The target is 3,4-dihydroxy-2-butanone 4-phosphate synthase from Shewanella frigidimarina.

Target sequence: MNQLSLLAEFGEPITRVENALAALREGRGVLLLDDEDRENEGDIIYSVEHLTTAQMALMIRECSGIVCLCLTDEHANKLQLPPMVINNNSANQTAFTISIEAKHGVTTGVSAQDRVTTIKTAANRDAKASDLAHPGHVFPLRARAGGVMSRRGHTEGTVDLMQMAGLMPAGVLCELANEDGSMAKTPEIIAFGLKHNMPVLTIEDMVMYRNQYDLKLA

Starting minibinder: GREERLEYMRGVKRYLRRVAHRMVDSENIDDIFNDIYDQAMKRVNPNFVPTPGDEVGDSDIVEGLTDEETESKVFKVFMQKLYATGGLEFDVKV

Predicted complex (target, then binder):
């Protein structure tokens, strides 16, 4: 059974995106799959605006452990977070920056509470570079301008979702993993979404949605 | 006990390998990881003796530190060295 037939349980492409936007506005998480011929992974995504310690704890337990904060380039520049893809052609890869920790209100930075404090410190509209220390246990990612229309990645999908939901354009992601440490694939991602009341959608769904959405804005 | 401490440090080593693989797109990433991990551990524990793969040994446990303290120190040094491979330099306190 392929990805498309498994996802039919979550509705048609436009409906899947609309359900994800509604969930994010309510403060719930969503599961975003990229293309089968790309990473073929599903990420849990939460808005920074509604992020709770319980949600971060779930993410730490159920995902890869590499908790990423997706930011616009403008916000990352304000925080002095240089784009960095170590030992490769950075323009075409995930746009990691130096990792971050909040200077205040955390201890080691590892706990769910500390990571939420770091995330909210960094994503605050009034945040300054001096609010952060390096390195830390939160990994900022720079979303490419143009979003999923420019790069079909989870980073761009996260920021696009927040913008379309009318939320602060920052979100948290981490790759869903199986208990044995392997990365979850579509069947496990769907099961997780049903269990945790999280809509499931794809990057392809978002591209289709943005084609209609962008035309309405024109 | 000792087995619990070894299992904790095995988890730390696996986590750091995941970080390296996630951040660096290189065919040599396992060699880069091994070198950086061993250097970070050696800086935190001068008596460190490398182990292959994701295995850990007695010298991954640092006497006089909790495992969380060891993890924190090793993480900082590891990340400093990982970022240095991309030309980003910063100081860490161990």
């Amino acid at each position: 059974m392929n990805q498309l037939s498994l996802l039919a349980e979550f509705g048609e492409p436009i409906t899947r995106v609309e359900n994800a936007l509604a969930a994010l506005r309510e403060g719930r998480g969503v599961l975003l799959l990229d293309d089968e011929d790309r990473e073929n992974e599903g990420d849990i995504i939460y808005s920074v605006e509604h992020l709770t310690t319980a949600q971060m704890a779930l993410m730490i337990r159920e995902c890869s452990g590499i908790v990423c904060l997706c930011l616009t380039d403008e916000h990352a520049n304000k925080l002095q977070l240089p784009p960095m893809v170590i030992n490769n052609n950075s323009a075409n890869q995930t746009a990691f920056t130096i990792s971050i920790e909040a200077k205040h209100g955390v201890t080691t930075g590892v706990s769910a509470q500390d990571r939420v404090t770091t995330i909210k410190t960094a994503a605050n509209r009034d945040a300054k570079a001096s609010d952060l220390a390096h390195p830390g246990h939160v990994f900022p990612l720079r979303a490419r301008a143009g979003g999923v229309m420019s790069r079909r990645g989870h980073t761009e999908g996260t920021v696009d979702l927040m913008q379309m939901a009318g939320l602060m354009p920052a979100g948290v992601l981490c790759e869903l993993a199986n208990e044995d440490g392997s990365m979850a694939k579509t069947p496990e991602i769907i099961a997780f979404g049903l269990k945790h009341n999280m809509p499931v959608l794809t990057i392809e769904d978002m591209v289709m949605y943005r084609n209609q959405y962008d035309l309405k804005l024109a | 006990g000792r087995e619990e401490r070894l299992e904790y440090m095995r988890g730390v080593k696996r986590y750091l390998r995941r970080v390296a693989h996630r951040m660096v797109d290189s065919e040599n990433i396992d060699d880069i990881f091994n070198d950086i991990y061993d250097q970070a551990m050696k800086r935190v524990n001068p008596n460190f003796v490398p182990t292959p793969g994701d295995e850990v040994g007695d010298s991954d446990i640092v006497e006089g530190l909790t495992d969380e303290e060891t993890e924190s120190k090793v993480f900082k040094v590891f990340m400093q060295k990982l970022y240095a491979t991309g030309g980003l330099e910063f100081d860490v306190k161990v």

Every structure and ranking here comes from computer prediction of the interface, not from measurement.

What do M23→I and T85→H do to the starting design? M23, on binder helix 1, rests against target F96 and F139, while T85, on helix 3, grazes target I86 and N87.

Prediction: The variant ranks about the same, so the start remains the current lead. I23 keeps target F96 and trades F139 for M84, perhaps an even exchange of hydrophobic contacts. H85 finds no steady partner.

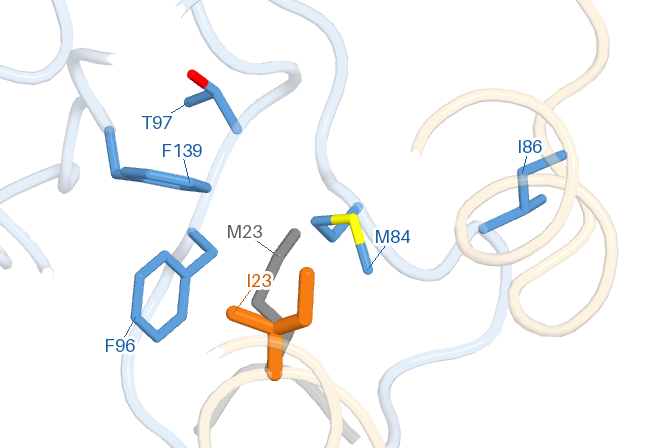
M23→I (old side chain gray, new orange) among target M84, F96 and F139 (blue). In every panel, a dashed line is a polar contact in that particular model; the description keeps to bonds found in a majority of the models.

How do D25→A and R43→Q fare? The binder's loop residue D25 touches target N88, and R43 on helix 2 has no lasting target contact.

Prediction: The rank hardly moves, and neither swap is kept. A25 only brushes target I86, N87 and N88, and Q43 stays off the interface, suggesting that neither position contributes much.

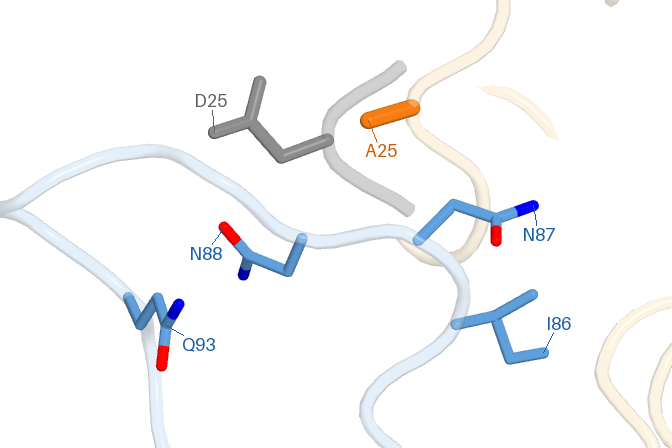
D25→A beside target I86, N87 and N88.

What follows from V19→F and V24→M? V19 on helix 1 sits against target I66 and F139, and loop residue V24 meets target I86.

Prediction: This variant ranks worse. F19 additionally reaches target M84, but M24 has no stable contact and binder M23 loses target F139. The ring may crowd its neighbour, or the lost loop contact may matter.

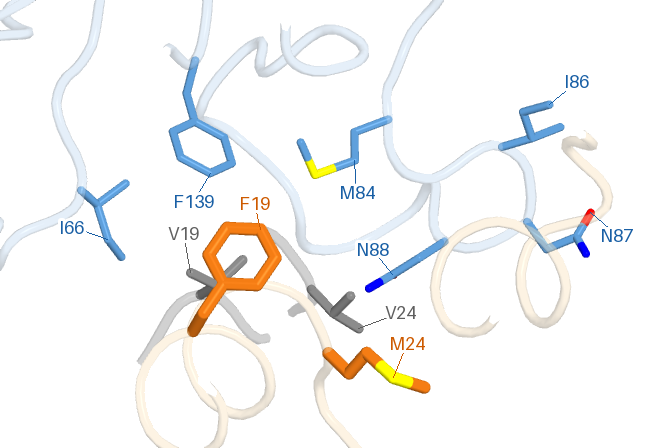
V19→F and V24→M with target I66, M84, I86 and F139.

What about R22→K with M23→L on helix 1? R22 lies along target I66 and F96 and forms a salt bridge with E175; M23 touches target F96 and F139.

Prediction: The pair ranks better and becomes the current lead. K22 preserves the salt bridge and both hydrophobic partners, while L23 meets target M84, I86 and F96. Leucine may fit this nonpolar patch more snugly, though either swap could be responsible.

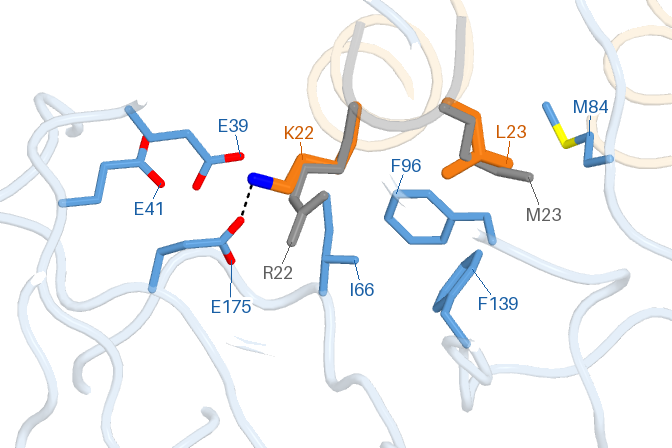
R22→K and M23→L with target I66, M84, F96 and E175.

Where do V19→I, E71→H and G86→M place the design? V19 contacts target I66 and F139. On helix 3, E71 skims target V110, and G86 skims target V85 and I86.

Prediction: It ranks slightly higher, and all three swaps carry forward. I19 keeps its partners, H71 settles against target V110 and H137, and M86 grazes target M84. Hydrogen bonds appear from binder Y15 to target H137 and from binder S72 to the target's T108 backbone. Fuller packing may explain the small shared gain.

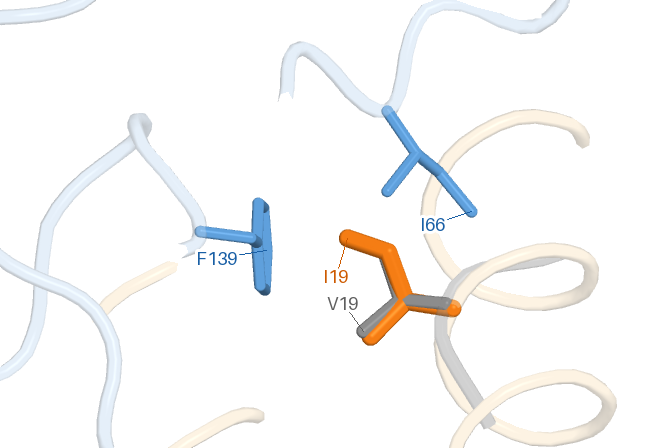
V19→I against target I66 and F139.

How does the current lead respond to L23→M and F75→H? L23 touches target M84 and F96; F75 on helix 3 covers target G136, H137 and F139.

Prediction: The variant ranks lower. M23 regains target F139, while H75 loses it and hydrogen-bonds to the target's G136 backbone. That bond probably cannot replace the packing of a larger, nonpolar ring, although undoing L23 may also cost something.

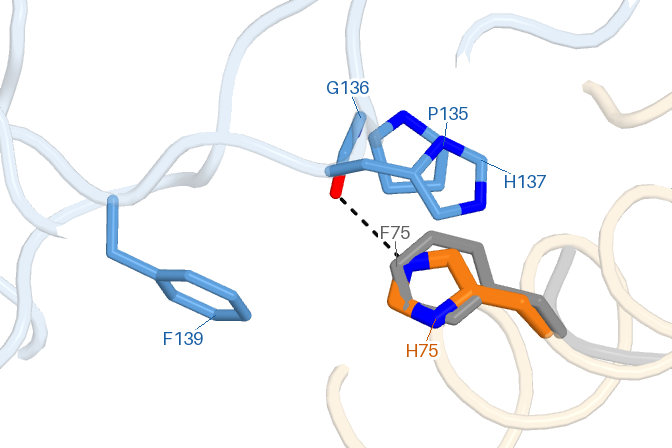
F75→H near target P135, G136, H137 and F139.

What happens with I19→Y, K22→Y and F75→E? I19 contacts target I66 and F139, K22 target I66, F96 and E175, and F75 target G136, H137 and F139.

Prediction: The result ranks far worse, and the binder cannot be placed reliably. Two bulky rings and a charge facing a largely hydrophobic surface are all plausible causes.

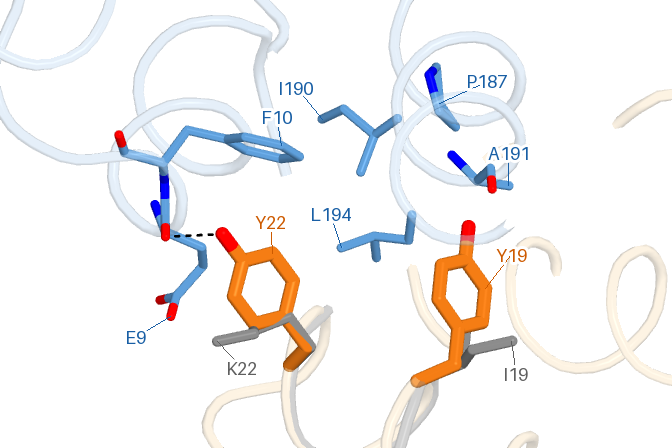
K22→Y and I19→Y, with the old binder laid onto the new pose near target F10, P187 and I190.

How do E55→D, F75→L and L88→I compare with the current lead? Loop residue E55 has no steady target contact, F75 covers target G136, H137 and F139, and loop residue L88 touches target M84.

Prediction: Together they rank worse. D55 stays uninvolved and I88 keeps target M84, but L75 retains only target H137. Losing the broad aromatic face is the likeliest reason.

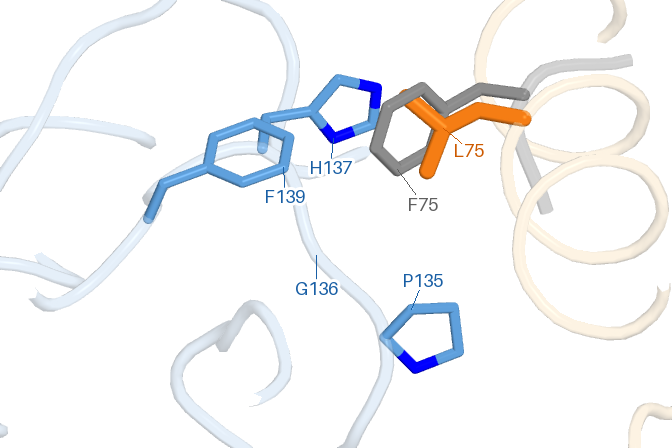
F75→L beside target G136, H137 and F139.

What comes of Y15→A and H71→T? Y15 on helix 1 lies against target G65 and I66 and hydrogen-bonds to H137; H71 touches target V110 and H137.

Prediction: The variant ranks far lower, with no dependable docking position. Both swaps remove rings next to target H137, which may leave that part of the site unsupported.

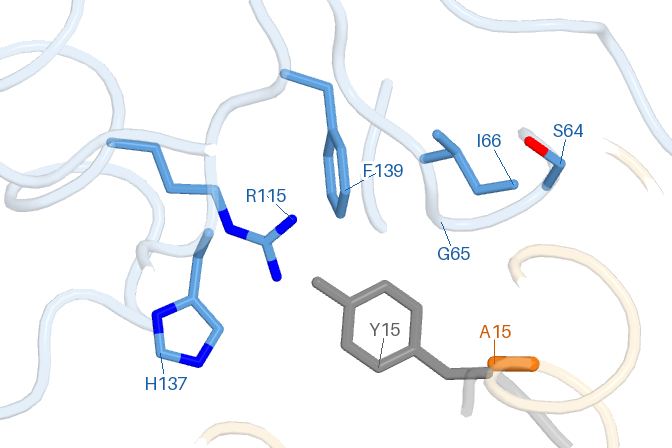
Y15→A with target G65, I66 and H137.

What is the effect of K22→A and N34→E? K22 touches target I66 and F96 and pairs with E175, whereas N34 on helix 2 lacks a regular target partner.

Prediction: The rank is essentially unchanged, and the current lead stands. A22 keeps only target F96, and E34 remains off the interface. The salt bridge therefore seems dispensable, though new contacts elsewhere, including a hydrogen bond from binder D25 to target Q93, may compensate.

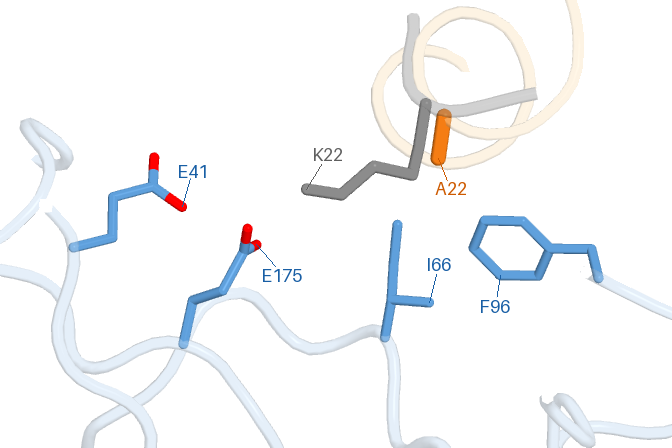
K22→A near target I66, F96 and E175.

Where does a variant with E68→S, F75→I and F90→S land? E68 on helix 3 touches target V110, F75 covers target G136, H137 and F139, and loop residue F90 meets target I98 and H134.

Prediction: It ranks far worse, and its placement is uncertain. Shrinking three contacting side chains probably strips away too much packing, in keeping with the earlier variants lacking F75.

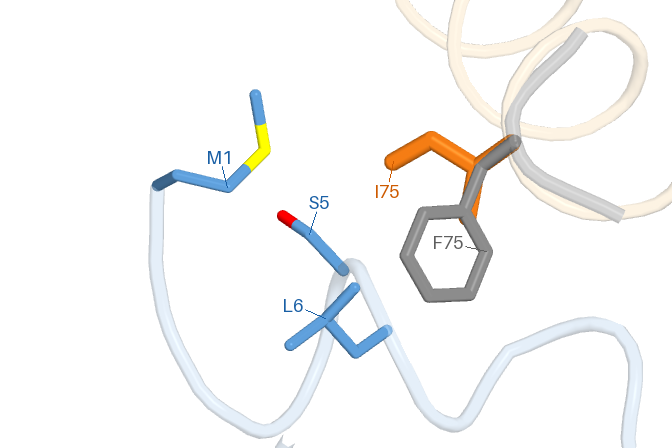
F75→I, with the old binder overlaid on the new pose near target M1, S5 and L6.

What do E68→N and K76→V do on helix 3? E68 leans on target V110, and K76 lightly touches target E101 and P135.

Prediction: This pair ranks far lower and yields no trustworthy arrangement. Those modest contacts do not explain the drop. Asparagine and valine both favor helices less than the residues they replace, so helix 3 may suffer.

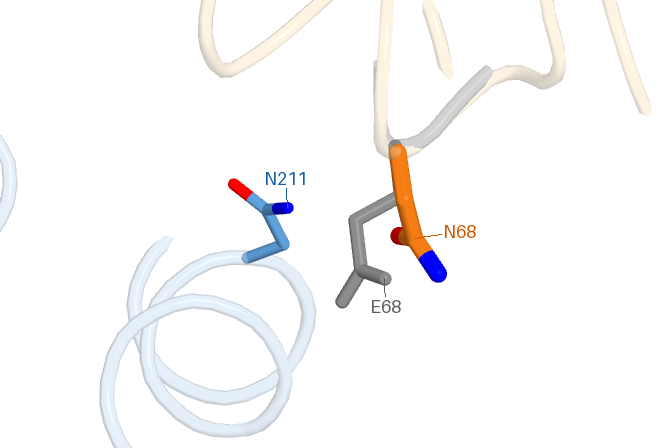
E68→N, with the old binder superposed on the new pose near target N211.

How about Y83→N with F90→Y? Y83 on helix 3 nestles against target M84 and I98 and hydrogen-bonds to S99; F90 contacts target I98 and H134.

Prediction: The variant ranks far worse, leaving the binder without a convincing position. Asparagine is probably too short to reproduce the packing and hydrogen bonds of Y83, though the added hydroxyl at 90 may also interfere.

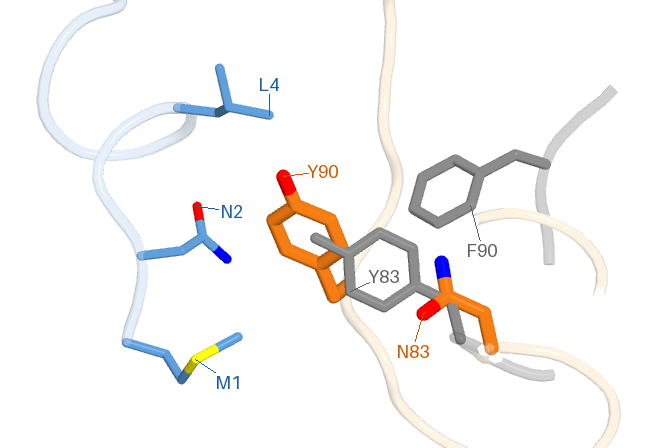
F90→Y and Y83→N, with the old binder laid onto the new pose near target M1, N2 and L4.

What changes with R18→Q and M86→F? R18 on helix 1 hydrogen-bonds to the target backbone at S64 and G181, and M86 brushes target M84.

Prediction: These swaps rank lower. F86 gains packing against target I86 and N87, but Q18 loses the backbone bonds. Arginine's reach and hydrogen-bond donors may matter here, or the new ring may shift helix 3.

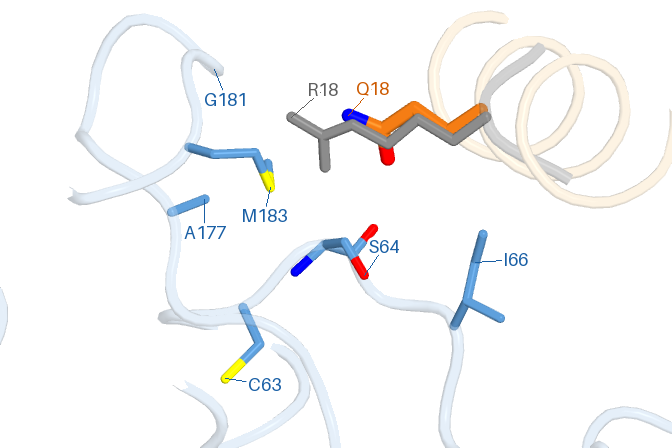
R18→Q near target S64, I66 and G181.

How does the combination Y15→Q, M79→Y and V92→Y perform? Y15 engages target G65, I66 and H137, M79 on helix 3 touches target P135 and F139, and loop residue V92 grazes target P135.

Prediction: It ranks far lower, with no reliable binding geometry. Losing Y15 is again a suspect, but the new tyrosines could also crowd target P135.

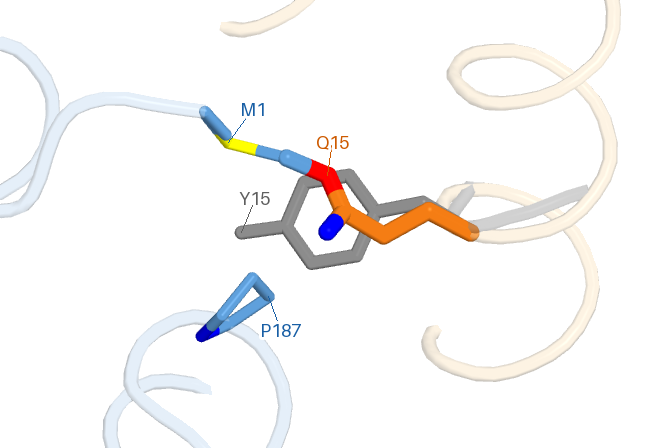
Y15→Q, with the old binder overlaid on the new pose near target M1 and P187.

What results from L88→I and F90→I in the loop after helix 3? L88 touches target M84, and F90 touches target I98 and H134.

Prediction: The variant ranks better and becomes the current lead. I88 spans target M84 and I98, while I90 moves onto target P135. Two compact hydrophobic side chains may seat the loop more comfortably, though neither is tested alone.

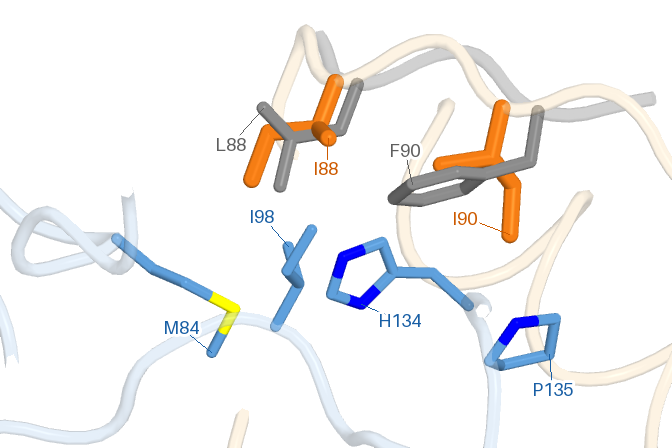
F90→I and L88→I with target M84, I98, H134 and P135.

The best design overall carries V19→I, R22→K, M23→L, E71→H, G86→M, L88→I and F90→I. It ranks far higher than the start, and its interface is confidently predicted.

Final sequence: GREERLEYMRGVKRYLRRIAHKLVDSENIDDIFNDIYDQAMKRVNPNFVPTPGDEVGDSDIVEGLTDEETHSKVFKVFMQKLYATMGIEIDVKV

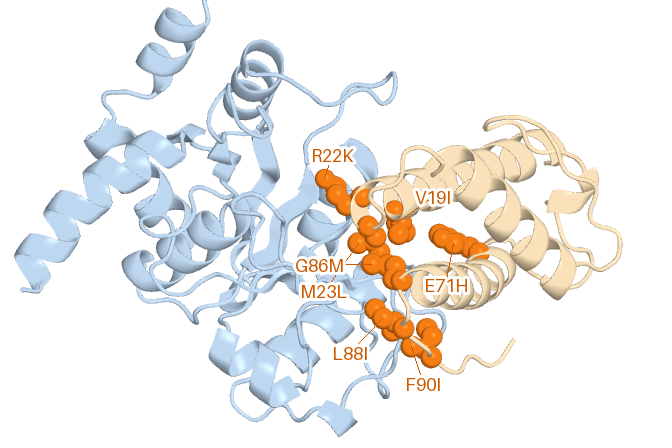
The final complex, with the target pale blue, the binder pale orange and side chains that differ from the start as orange spheres.

For this target, the predictions favor hydrophobic packing from binder helices 1 and 3, edged with hydrogen bonds. Because the swaps come in groups, individual preferences are inferred. On helix 1, they favor Y15 for target G65, I66 and H137, and a long donor, R18, for the target backbone at S64 and G181. Medium aliphatic side chains suit position 19, facing target I66 and F139, and position 23, facing target M84 and F96. The salt bridge from binder K22 appears optional.

On helix 3, the predictions favor H71 beside target V110 and H137, F75 across target P135, G136, H137 and F139, and Y83 against target M84, I98 and S99. Isoleucines at 88 and 90 suit the following loop. They disfavor variants that put aromatic bulk at binder position 19, replace Y15, R18, F75 or Y83 with smaller side chains, or give up E68 and K76 together.